# Sequence changes in a nanobody against a Corynebacterium LuxR family regulator

Target, a LuxR family transcriptional regulator from Corynebacterium (possibly one domain of it): MSVPEKALSVPALSKRELEVVLTWLTSVSKREVGKLLGVSEDTVRTHIARVRGKYMSVGRPASTKSDLMLRLMQDGFFDHRNA

Starting nanobody binder, numbered sequentially along the chain: QVKLEESGGGLVQAGRSLRLSCAASEHIINFLWMGWFRQAPGKERESVAVIHPLSSSISYADSVKGRFTISRDNAKKTLYLQMNSLKPEDTAVYYCAALRLFIDLGISWGQGTQVTVSS

Structure prediction before any mutation:
Amino acid sequence: MSVPEKALSVPALSKRELEVVLTWLTSVSKREVGKLLGVSEDTVRTHIARVRGKYMSVGRPASTKSDLMLRLMQDGFFDHRNA
Amino acid sequence: QVKLEESGGGLVQAGRSLRLSCAASEHIINFLWMGWFRQAPGKERESVAVIHPLSSSISYADSVKGRFTISRDNAKKTLYLQMNSLKPEDTAVYYCAALRLFIDLGISWGQGTQVTVSS
Repeated sequence: MSVPEKALSVPALSKRELEVVLTWLTSVSKREVGKLLGVSEDTVRTHIARVRGKYMSVGRPASTKSDLMLRLMQDGFFDHRNA
Repeated sequence: QVKLEESGGGLVQAGRSLRLSCAASEHIINFLWMGWFRQAPGKERESVAVIHPLSSSISYADSVKGRFTISRDNAKKTLYLQMNSLKPEDTAVYYCAALRLFIDLGISWGQGTQVTVSS
């Protein structure tokens, strides 16, 4: 009997959470994301923390920005590779 | 790649109105966000108004709330900024910008259109 490959559990991210974290991956700082989206840096921080918490809850921690980028790519939310 | 082209800038007296347009090469529903930004000489670029098609939310800078309105015409792939009650401090180059969903990650910027508000 073969061991089944683990299916990726994709957390339920809100549309707002996606807007914030995907923008954050294009900039250098949470302050800059706040300026780009017209929201406070605290709002940016809170949304990133929620996204990270959601990934933790499905057993796929995203403790670093690089980890989060990988998770979002695996789940089809972020794809910078063309054709 | 997304192409964005602004128009509608110019010289106006304080208290008057202008409407800016930004024609996009893609449907606006494909963007994670799209919006208007401005940069005055010697200052950092700041957001003015941003739409978020996924959540249907709109964000405005505090300095323009109640005076500026962002809107769109999906059929024409065009974003608008209606600027009422203009003040000299609104003088800046106005840029259209957008971030596309799910294909690549990079902010697309227009060339900018000058808005000058005289007292």

All structures here are computed, and the effect of each change is inferred from those predictions rather than measured.

Mutant 1. The change p.Val50Ile lengthens a CDR2 side chain that only grazes target Leu36. With it in place, the binder is predicted to bind worse than the starting design, which remains the template. The mutant cannot be placed reliably on the target. There may be no room for an extra methyl group, though valine's light contact does not establish that.

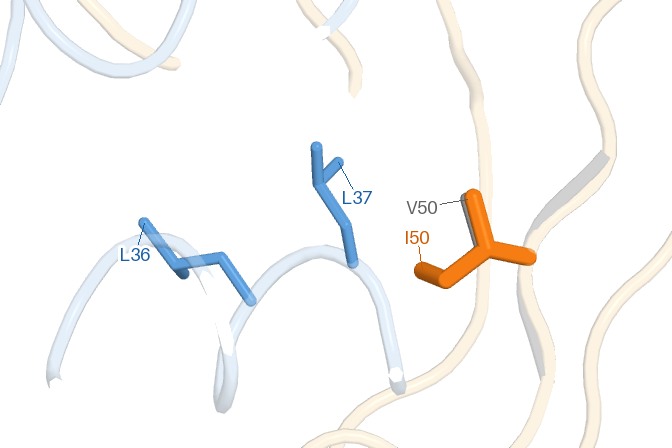
p.Val50Ile overlaid on the template's pose near target Leu36 and Leu37, with the old side chain gray, the new one orange and target residues blue. Only one of the repeated predictions is pictured each time, with dashes for its possible hydrogen bonds; the text goes by what most predictions agree on, which may be fewer bonds.

Mutant 2. Next comes p.Ser55Leu + p.Ser59Arg + p.Phe102Ile + p.Leu105Glu. In CDR2, Ser55 hydrogen-bonds to target Glu19 and Ser59 brushes target Arg16 and Leu37. In CDR3, Phe102 rests on target Phe77, and Leu105 on target Leu25, Thr26 and Phe78. Versus the template, modelled binding is weaker, and the set is dropped. No dependable pose emerges. Losing the serine hydroxyl or putting a charge on a largely nonpolar patch could each be responsible.

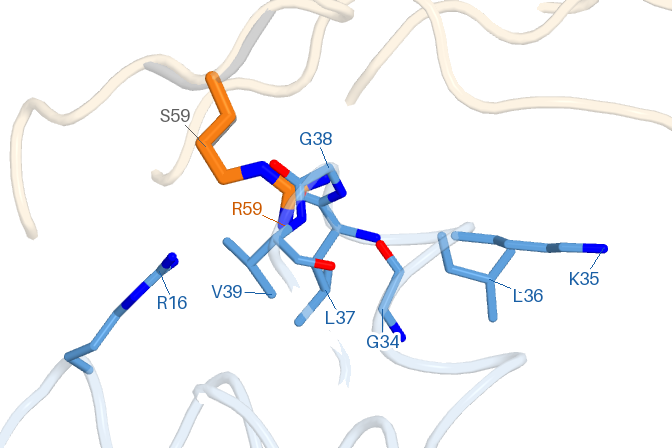
p.Ser59Arg overlaid on the template's pose, with target Arg16, Leu37 and Gly38.

Mutant 3. This mutant carries p.His52Phe + p.Pro53Leu + p.Phe102Tyr + p.Ile103Ala. In CDR2, His52 hydrogen-bonds to target Arg16 and Glu19 and lies against Glu19 and Leu37, while Pro53 has no consistent contact. Phe102 meets target Phe77, and Ile103 skims target Asp79. The computed outcome is positive for binding, and this becomes the template. The pose shifts: Phe52 packs against target Arg16, Glu19 and Leu37 without the histidine's hydrogen bonds, Tyr102 stays on Phe77, and Leu53 and Ala103 touch only lightly. Binder Leu54 gains packing and a backbone hydrogen bond with target Glu19, and binder Ser59 bonds to the backbone of target Gly38. A reseated CDR2 may explain the gain, but no single change can be credited.

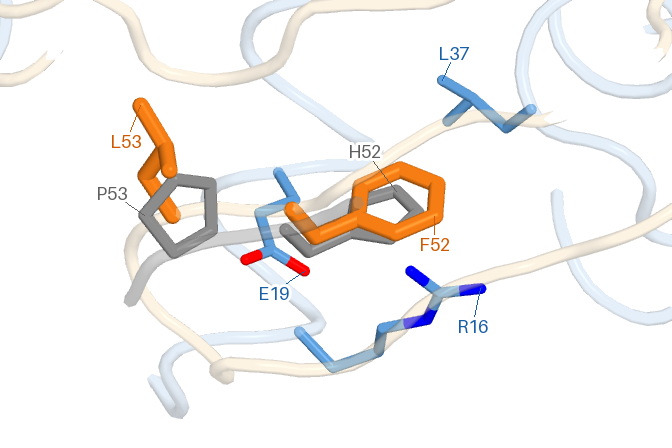
p.His52Phe and p.Pro53Leu with target Arg16, Glu19 and Leu37.

Mutant 4. The set p.Phe52Leu + p.Leu54His + p.Asp104Phe + p.Leu105Ile again spans CDR2 and CDR3. Phe52 covers target Arg16, Glu19 and Leu37, and Leu54 lies along target Lys15, Leu18 and Glu19. Asp104 just reaches target Asp79 and Arg81, and Leu105 presses on target Leu25 and Phe78. With these changes, the binder is expected to bind far worse, so the template stands. Its position on the target becomes uncertain, perhaps because several fitted nonpolar side chains change shape at once.

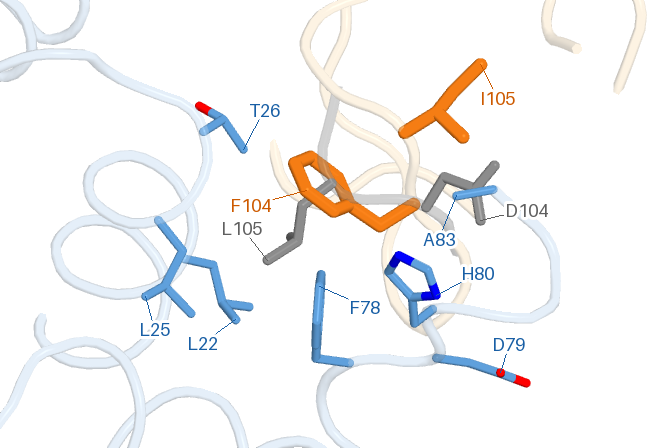
p.Asp104Phe and p.Leu105Ile with target Leu25, Thr26, Phe78 and Asp79.

Mutant 5. Here the changes are p.Leu53Ala + p.Ser55Asn + p.Ser57Ala + p.Leu99Pro. Leu53 and Ser57 lightly touch target Glu19 and Arg16, respectively, and Ser55 hydrogen-bonds to Glu19. Leu99, in CDR3, sits on target Thr23 and Thr26. Versus the template, predicted binding is much weaker, and none is kept. There is no trustworthy pose to inspect. Proline is one suspect, since it removes leucine's reach and constrains the backbone, but asparagine may also fit Glu19 less well than serine.

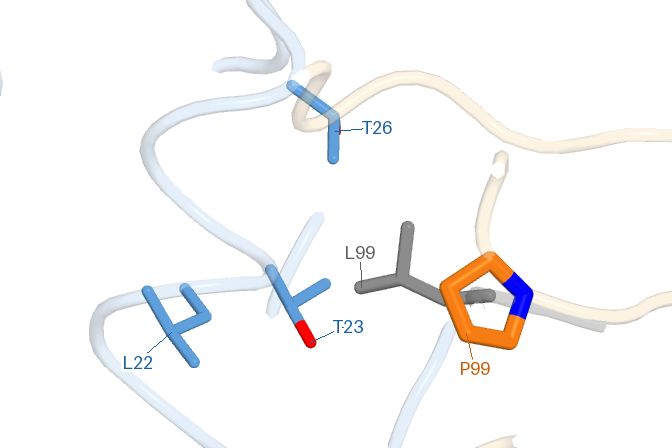
p.Leu99Pro overlaid on the template's pose, with target Leu22, Thr23 and Thr26.

Mutant 6. The single change p.Phe52Gly removes the CDR2 ring that lies against target Arg16, Glu19 and Leu37. Computed against the template, it favors binding and is carried forward. Gly52 itself hardly meets the target, and binder Ser59 loses its bond to target Gly38. However, binder Leu53 gains a backbone hydrogen bond to target Glu19, and binder Ser55 now packs against target Lys15 and Arg16. Less bulk, or glycine's flexibility, probably lets the loop settle closer to the helix.

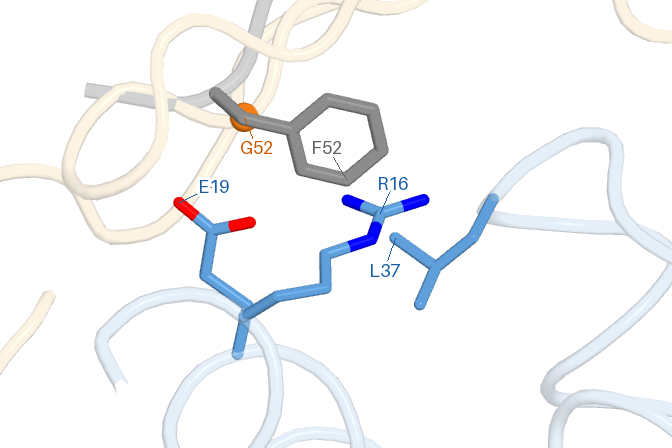
p.Phe52Gly with target Arg16, Glu19 and Leu37.

Mutant 7. The reversion p.Tyr102Phe takes the hydroxyl off a CDR3 ring resting on target Phe77. With it in place, the binder is predicted to bind about the same, and the template keeps tyrosine. Phenylalanine makes the same contact, suggesting that the hydroxyl adds little.

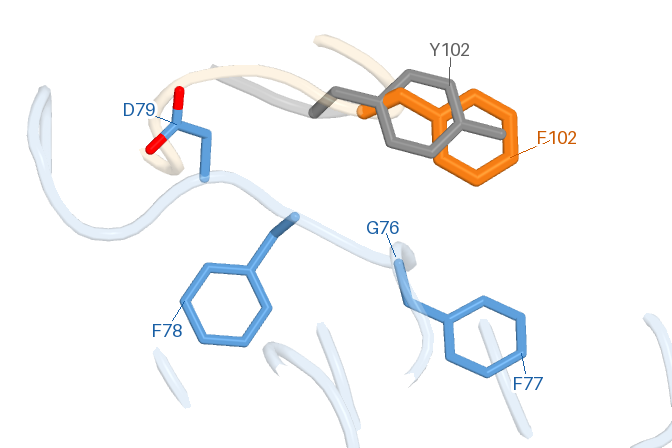
p.Tyr102Phe with target Phe77, Phe78 and Asp79.

Mutant 8. In CDR1, p.Leu32Val shortens a side chain that contacts target Glu19 and Leu22. Versus the template, the mutant is expected to bind better, and it becomes the new template. Val32 keeps both contacts, and binder Leu99 now also reaches target Leu22. The smaller residue plausibly lets CDR1 and CDR3 share that nonpolar surface.

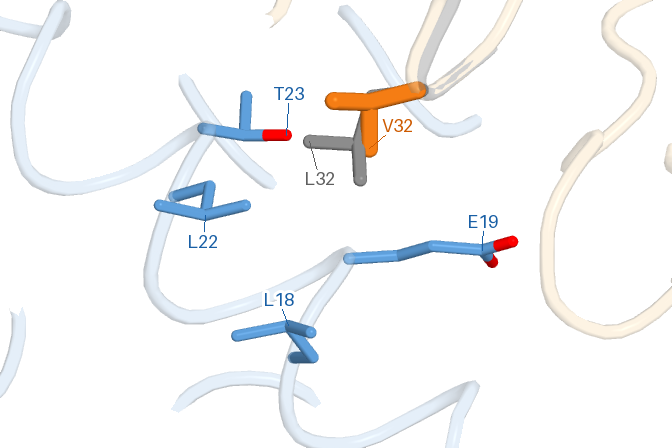
p.Leu32Val with target Leu18, Glu19, Leu22 and Thr23.

Mutant 9. This mutant combines p.Val32Arg + p.Ser57Asp + p.Leu99Phe + p.Ala103Thr. Val32 sits on target Glu19 and Leu22, and Leu99 on target Leu22, Thr23 and Thr26. Ser57 and Ala103 graze target Arg16 and Asp79, respectively. The computed outcome is negative for binding, and the template is retained. The binder docks differently, with Arg32 on target Thr26, Phe99 on target Met69, Met73 and Phe78, and Asp57 just touching target Ser66. Two larger side chains may not fit around target Leu22, though neither is tested alone.

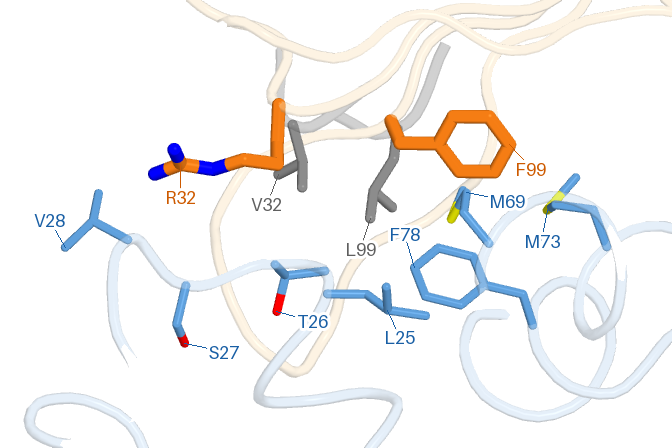
p.Leu99Phe and p.Val32Arg, with the template overlaid on the mutant's pose, near target Thr26, Met69, Met73 and Phe78.

Mutant 10. The changes are p.Leu53Ile + p.Leu101Phe + p.Ala103Pro + p.Ile107Tyr. Leu53 bonds through its backbone to target Glu19. In CDR3, Leu101 skims target Leu22 and Phe77 to Asp79, Ala103 skims Asp79, and Ile107 leans on target Leu36. With all four in place, predicted binding is essentially unchanged, and they are not adopted. The first three positions keep their contacts, as might be expected of backbone or glancing interactions. Tyr107 stays on target Leu36 and adds hydrogen bonds to target Thr26 and Ser27. These may only repay the cost of shedding water, or another change may offset them.

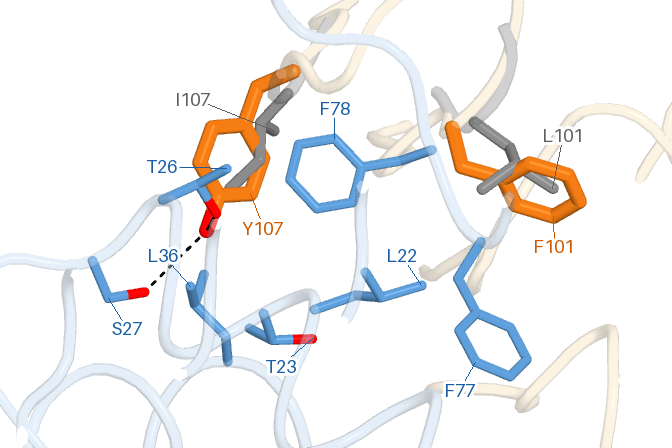
p.Ile107Tyr and p.Leu101Phe with target Leu22, Thr26, Ser27, Leu36 and Phe78.

Mutant 11. The change p.Leu99Asn puts a polar amide where CDR3 covers target Leu22, Thr23 and Thr26. Versus the template, it is predicted to bind worse, so leucine stays. Asn99 makes only faint contact with target Leu22 and Thr23. Although similar in size, it is probably a poor partner for the leucine and the threonine methyl groups on this helix.

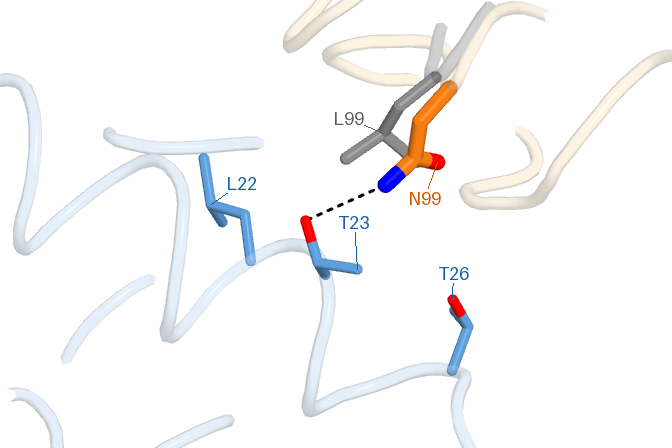
p.Leu99Asn with target Leu22, Thr23 and Thr26.

Mutant 12. In CDR1, p.Ile29Ser replaces a residue with no lasting target contact. The computed outcome is flat for binding, and the template is unchanged. Ser29 also stays clear of the target, which likely explains the tolerance. Binder Trp109 picks up a contact with target Leu36, without evident benefit.

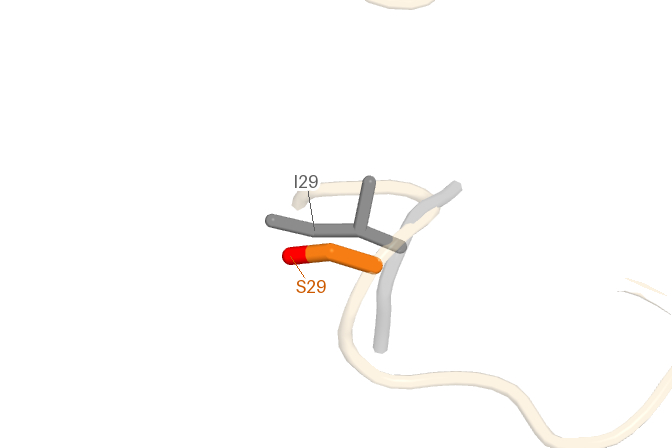
p.Ile29Ser, with no target residue near enough to be drawn.

Mutant 13. The change p.Trp33Leu replaces the CDR1 indole that hydrogen-bonds to target Thr23 and lies against target Leu36 and Leu37. With it in place, the binder is expected to bind far worse, and tryptophan is retained. No convincing pose is found. Leucine offers neither the broad ring nor its hydrogen-bond donor, so the mutant probably loses an anchor between two helical stretches of the target.

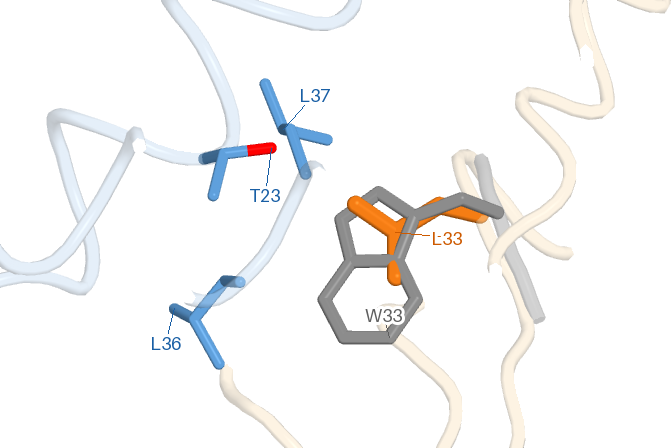
p.Trp33Leu with target Thr23, Leu36 and Leu37.

Mutant 14. This mutant carries p.Trp33Asn + p.Ser55Lys + p.Ser59Asn + p.Asp104Val. Trp33 bridges target Thr23, Leu36 and Leu37, while Ser55 bonds to target Glu19 and touches Lys15 and Arg16. Ser59 bonds to the backbone of target Leu37 and touches Gly38, and Asp104 brushes target Asp79 and Asn82. Versus the template, modelled binding is far weaker, and the set is discarded. In a different pose, Asn33 hydrogen-bonds to target Thr26 and Ser27, Lys55 to the backbone of target Lys35, and Asn59 to target Glu32. These bonds apparently cannot replace the original fit, and losing the indole is one likely contributor.

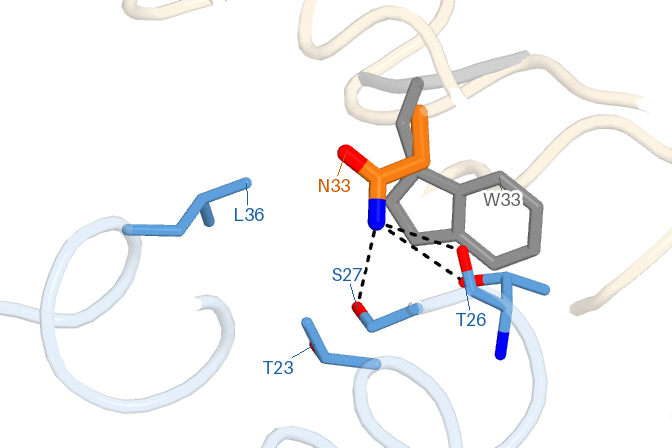
p.Trp33Asn, with the template overlaid on the mutant's pose, near target Thr23, Thr26, Ser27 and Leu36.

Mutant 15. The change p.Gly52Asp adds an acidic side chain where CDR2 passes lightly over target Arg16 and Glu19. Computed against the template, it is strongly negative for binding, so glycine stays. The binder adopts another pose, in which Asp52 has no stable contact. Histidine and phenylalanine both fit here in earlier templates, so size alone is an unlikely explanation. Repulsion from target Glu19 may outweigh any attraction to Arg16.

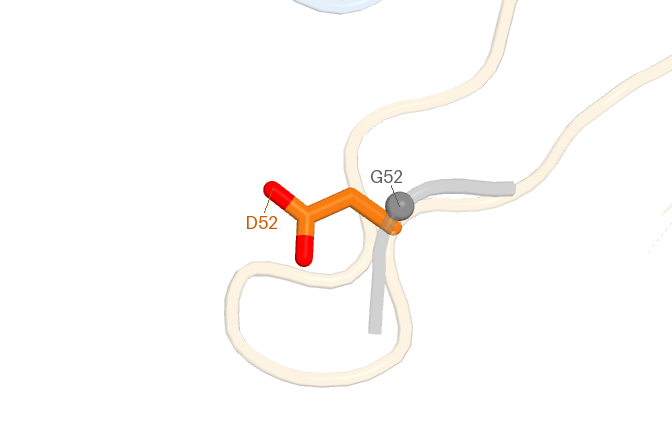
p.Gly52Asp, with the template overlaid on the mutant's pose and no target residue close enough to show.

Mutant 16. In CDR3, p.Leu105Thr alters the residue nestled against target Leu25, Thr26 and Phe78. With it in place, the binder is predicted to bind worse, and the template keeps leucine. Thr105 leaves that patch and only grazes target Ala83, while binder Tyr102 gains contact with target Asp79. Threonine is probably too short and polar to cover the surface leucine does.

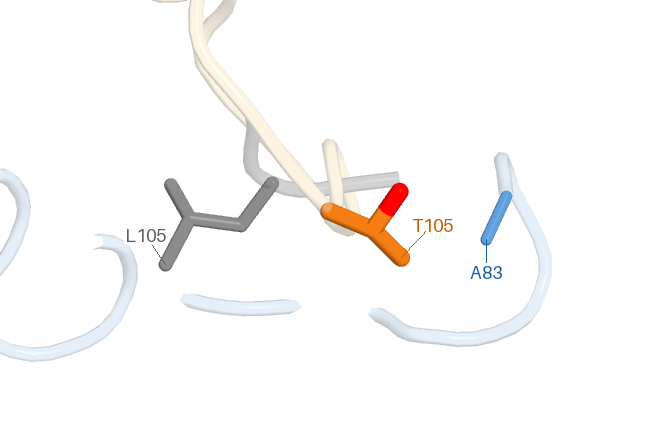
p.Leu105Thr, with the template overlaid on the mutant's pose, near target Ala83.

Mutant 17. The change p.Ile107Val trims one methyl group from the CDR3 residue on target Leu36. Versus the template, it is expected to bind much worse and is not kept. The pose shifts, taking Val107 to target Met73. Binder Val32 loses target Leu22, binder Trp33 loses target Leu37, and framework Ser47 loses its hydrogen bond to the backbone of target Lys35. Since the larger tyrosine was tolerated in mutant 10, this position may need enough length to reach Leu36.

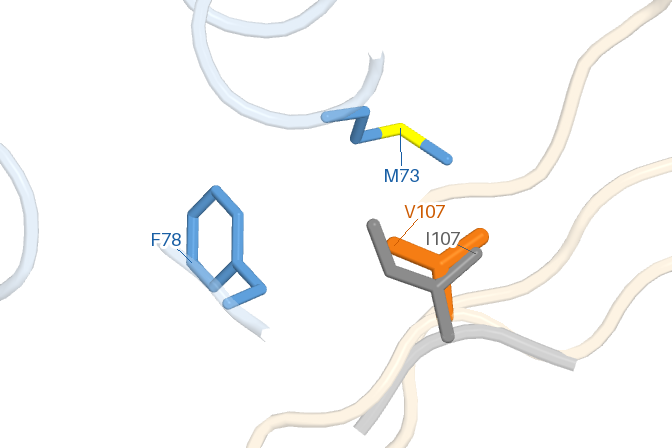
p.Ile107Val, with the template overlaid on the mutant's pose, near target Met73 and Phe78.

Mutant 18. The changes are p.Leu54Pro + p.Ser55Arg + p.Leu99Tyr + p.Ile107Tyr. Leu54 and Ser55 both hydrogen-bond to target Glu19 and between them cover target Lys15, Arg16 and Leu18. Leu99 sits on target Leu22, Thr23 and Thr26, and Ile107 on target Leu36. The computed outcome is strongly negative for binding, and the template stands. The binder has no well-defined placement. Proline cannot donate a backbone hydrogen bond, arginine would approach two positive target residues, and Tyr99 may be too bulky. Any of these is a likelier cause than the previously tolerated Tyr107.

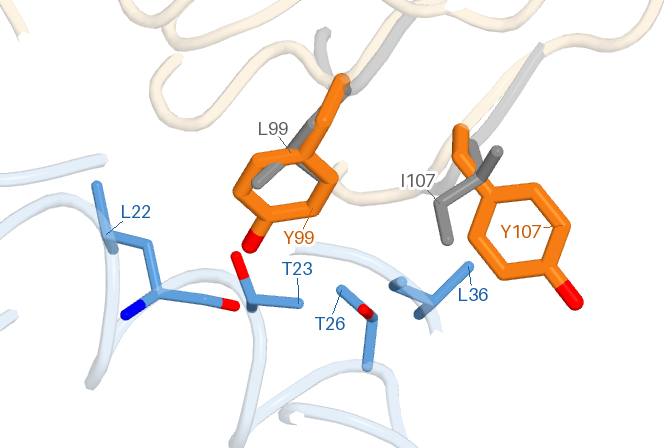
p.Ile107Tyr and p.Leu99Tyr overlaid on the template's pose, with target Leu22, Thr23, Thr26 and Leu36.

The best design overall is mutant 8, which differs from the start by p.Leu32Val + p.His52Gly + p.Pro53Leu + p.Phe102Tyr + p.Ile103Ala. Its interface is modelled with confidence, and it is predicted to bind far better than the starting design.

Its sequence: QVKLEESGGGLVQAGRSLRLSCAASEHIINFVWMGWFRQAPGKERESVAVIGLLSSSISYADSVKGRFTISRDNAKKTLYLQMNSLKPEDTAVYYCAALRLYADLGISWGQGTQVTVSS

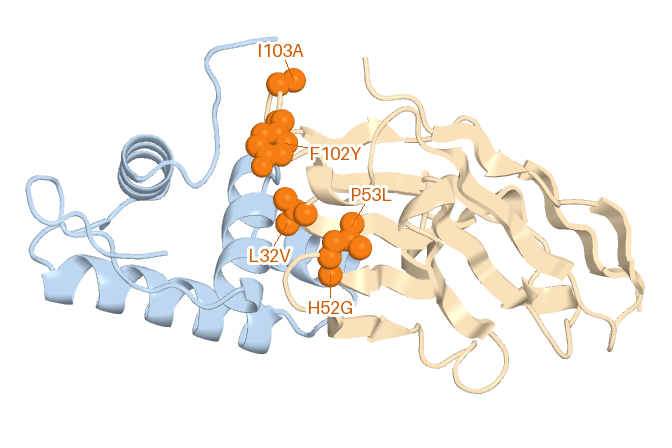
The whole final complex, with the target pale blue, the binder pale orange and the side chains that differ from the start as orange spheres.

Against this target, the predictions favor a close polar fit around Glu19 beside a mostly nonpolar surface. In the binder's CDR2, they favor glycine at 52, the backbones of residues 53 to 55 bonded to target Glu19, and the hydroxyl of Ser55 joining in. Binder Leu54 covers target Lys15 and Leu18, while binder Ser47 and Ser59 bond to the target backbone at Lys35 and Leu37.

On the nonpolar surface, they favor tryptophan at binder position 33, spanning target Thr23, Leu36 and Leu37, supported by binder Phe37 and Val50. Target Leu22 suits a compact valine at 32 together with leucine at 99, and target Leu25, Thr26 and Phe78 suit leucine at 105. Position 107 appears to need at least isoleucine's reach toward target Leu36. Binder position 29 tolerates serine, and 102 accepts either phenylalanine or tyrosine.

The predictions disfavor an acid at binder position 52, polar replacements at 99 or 105, a larger residue at 50, a shorter one at 107 and loss of Trp33. Every mutant that replaces Ser55 also fares worse, though always alongside other changes. Extra hydrogen bonds do not by themselves improve predicted binding, and both single changes that help make a side chain smaller, apparently letting its neighbors fit more closely.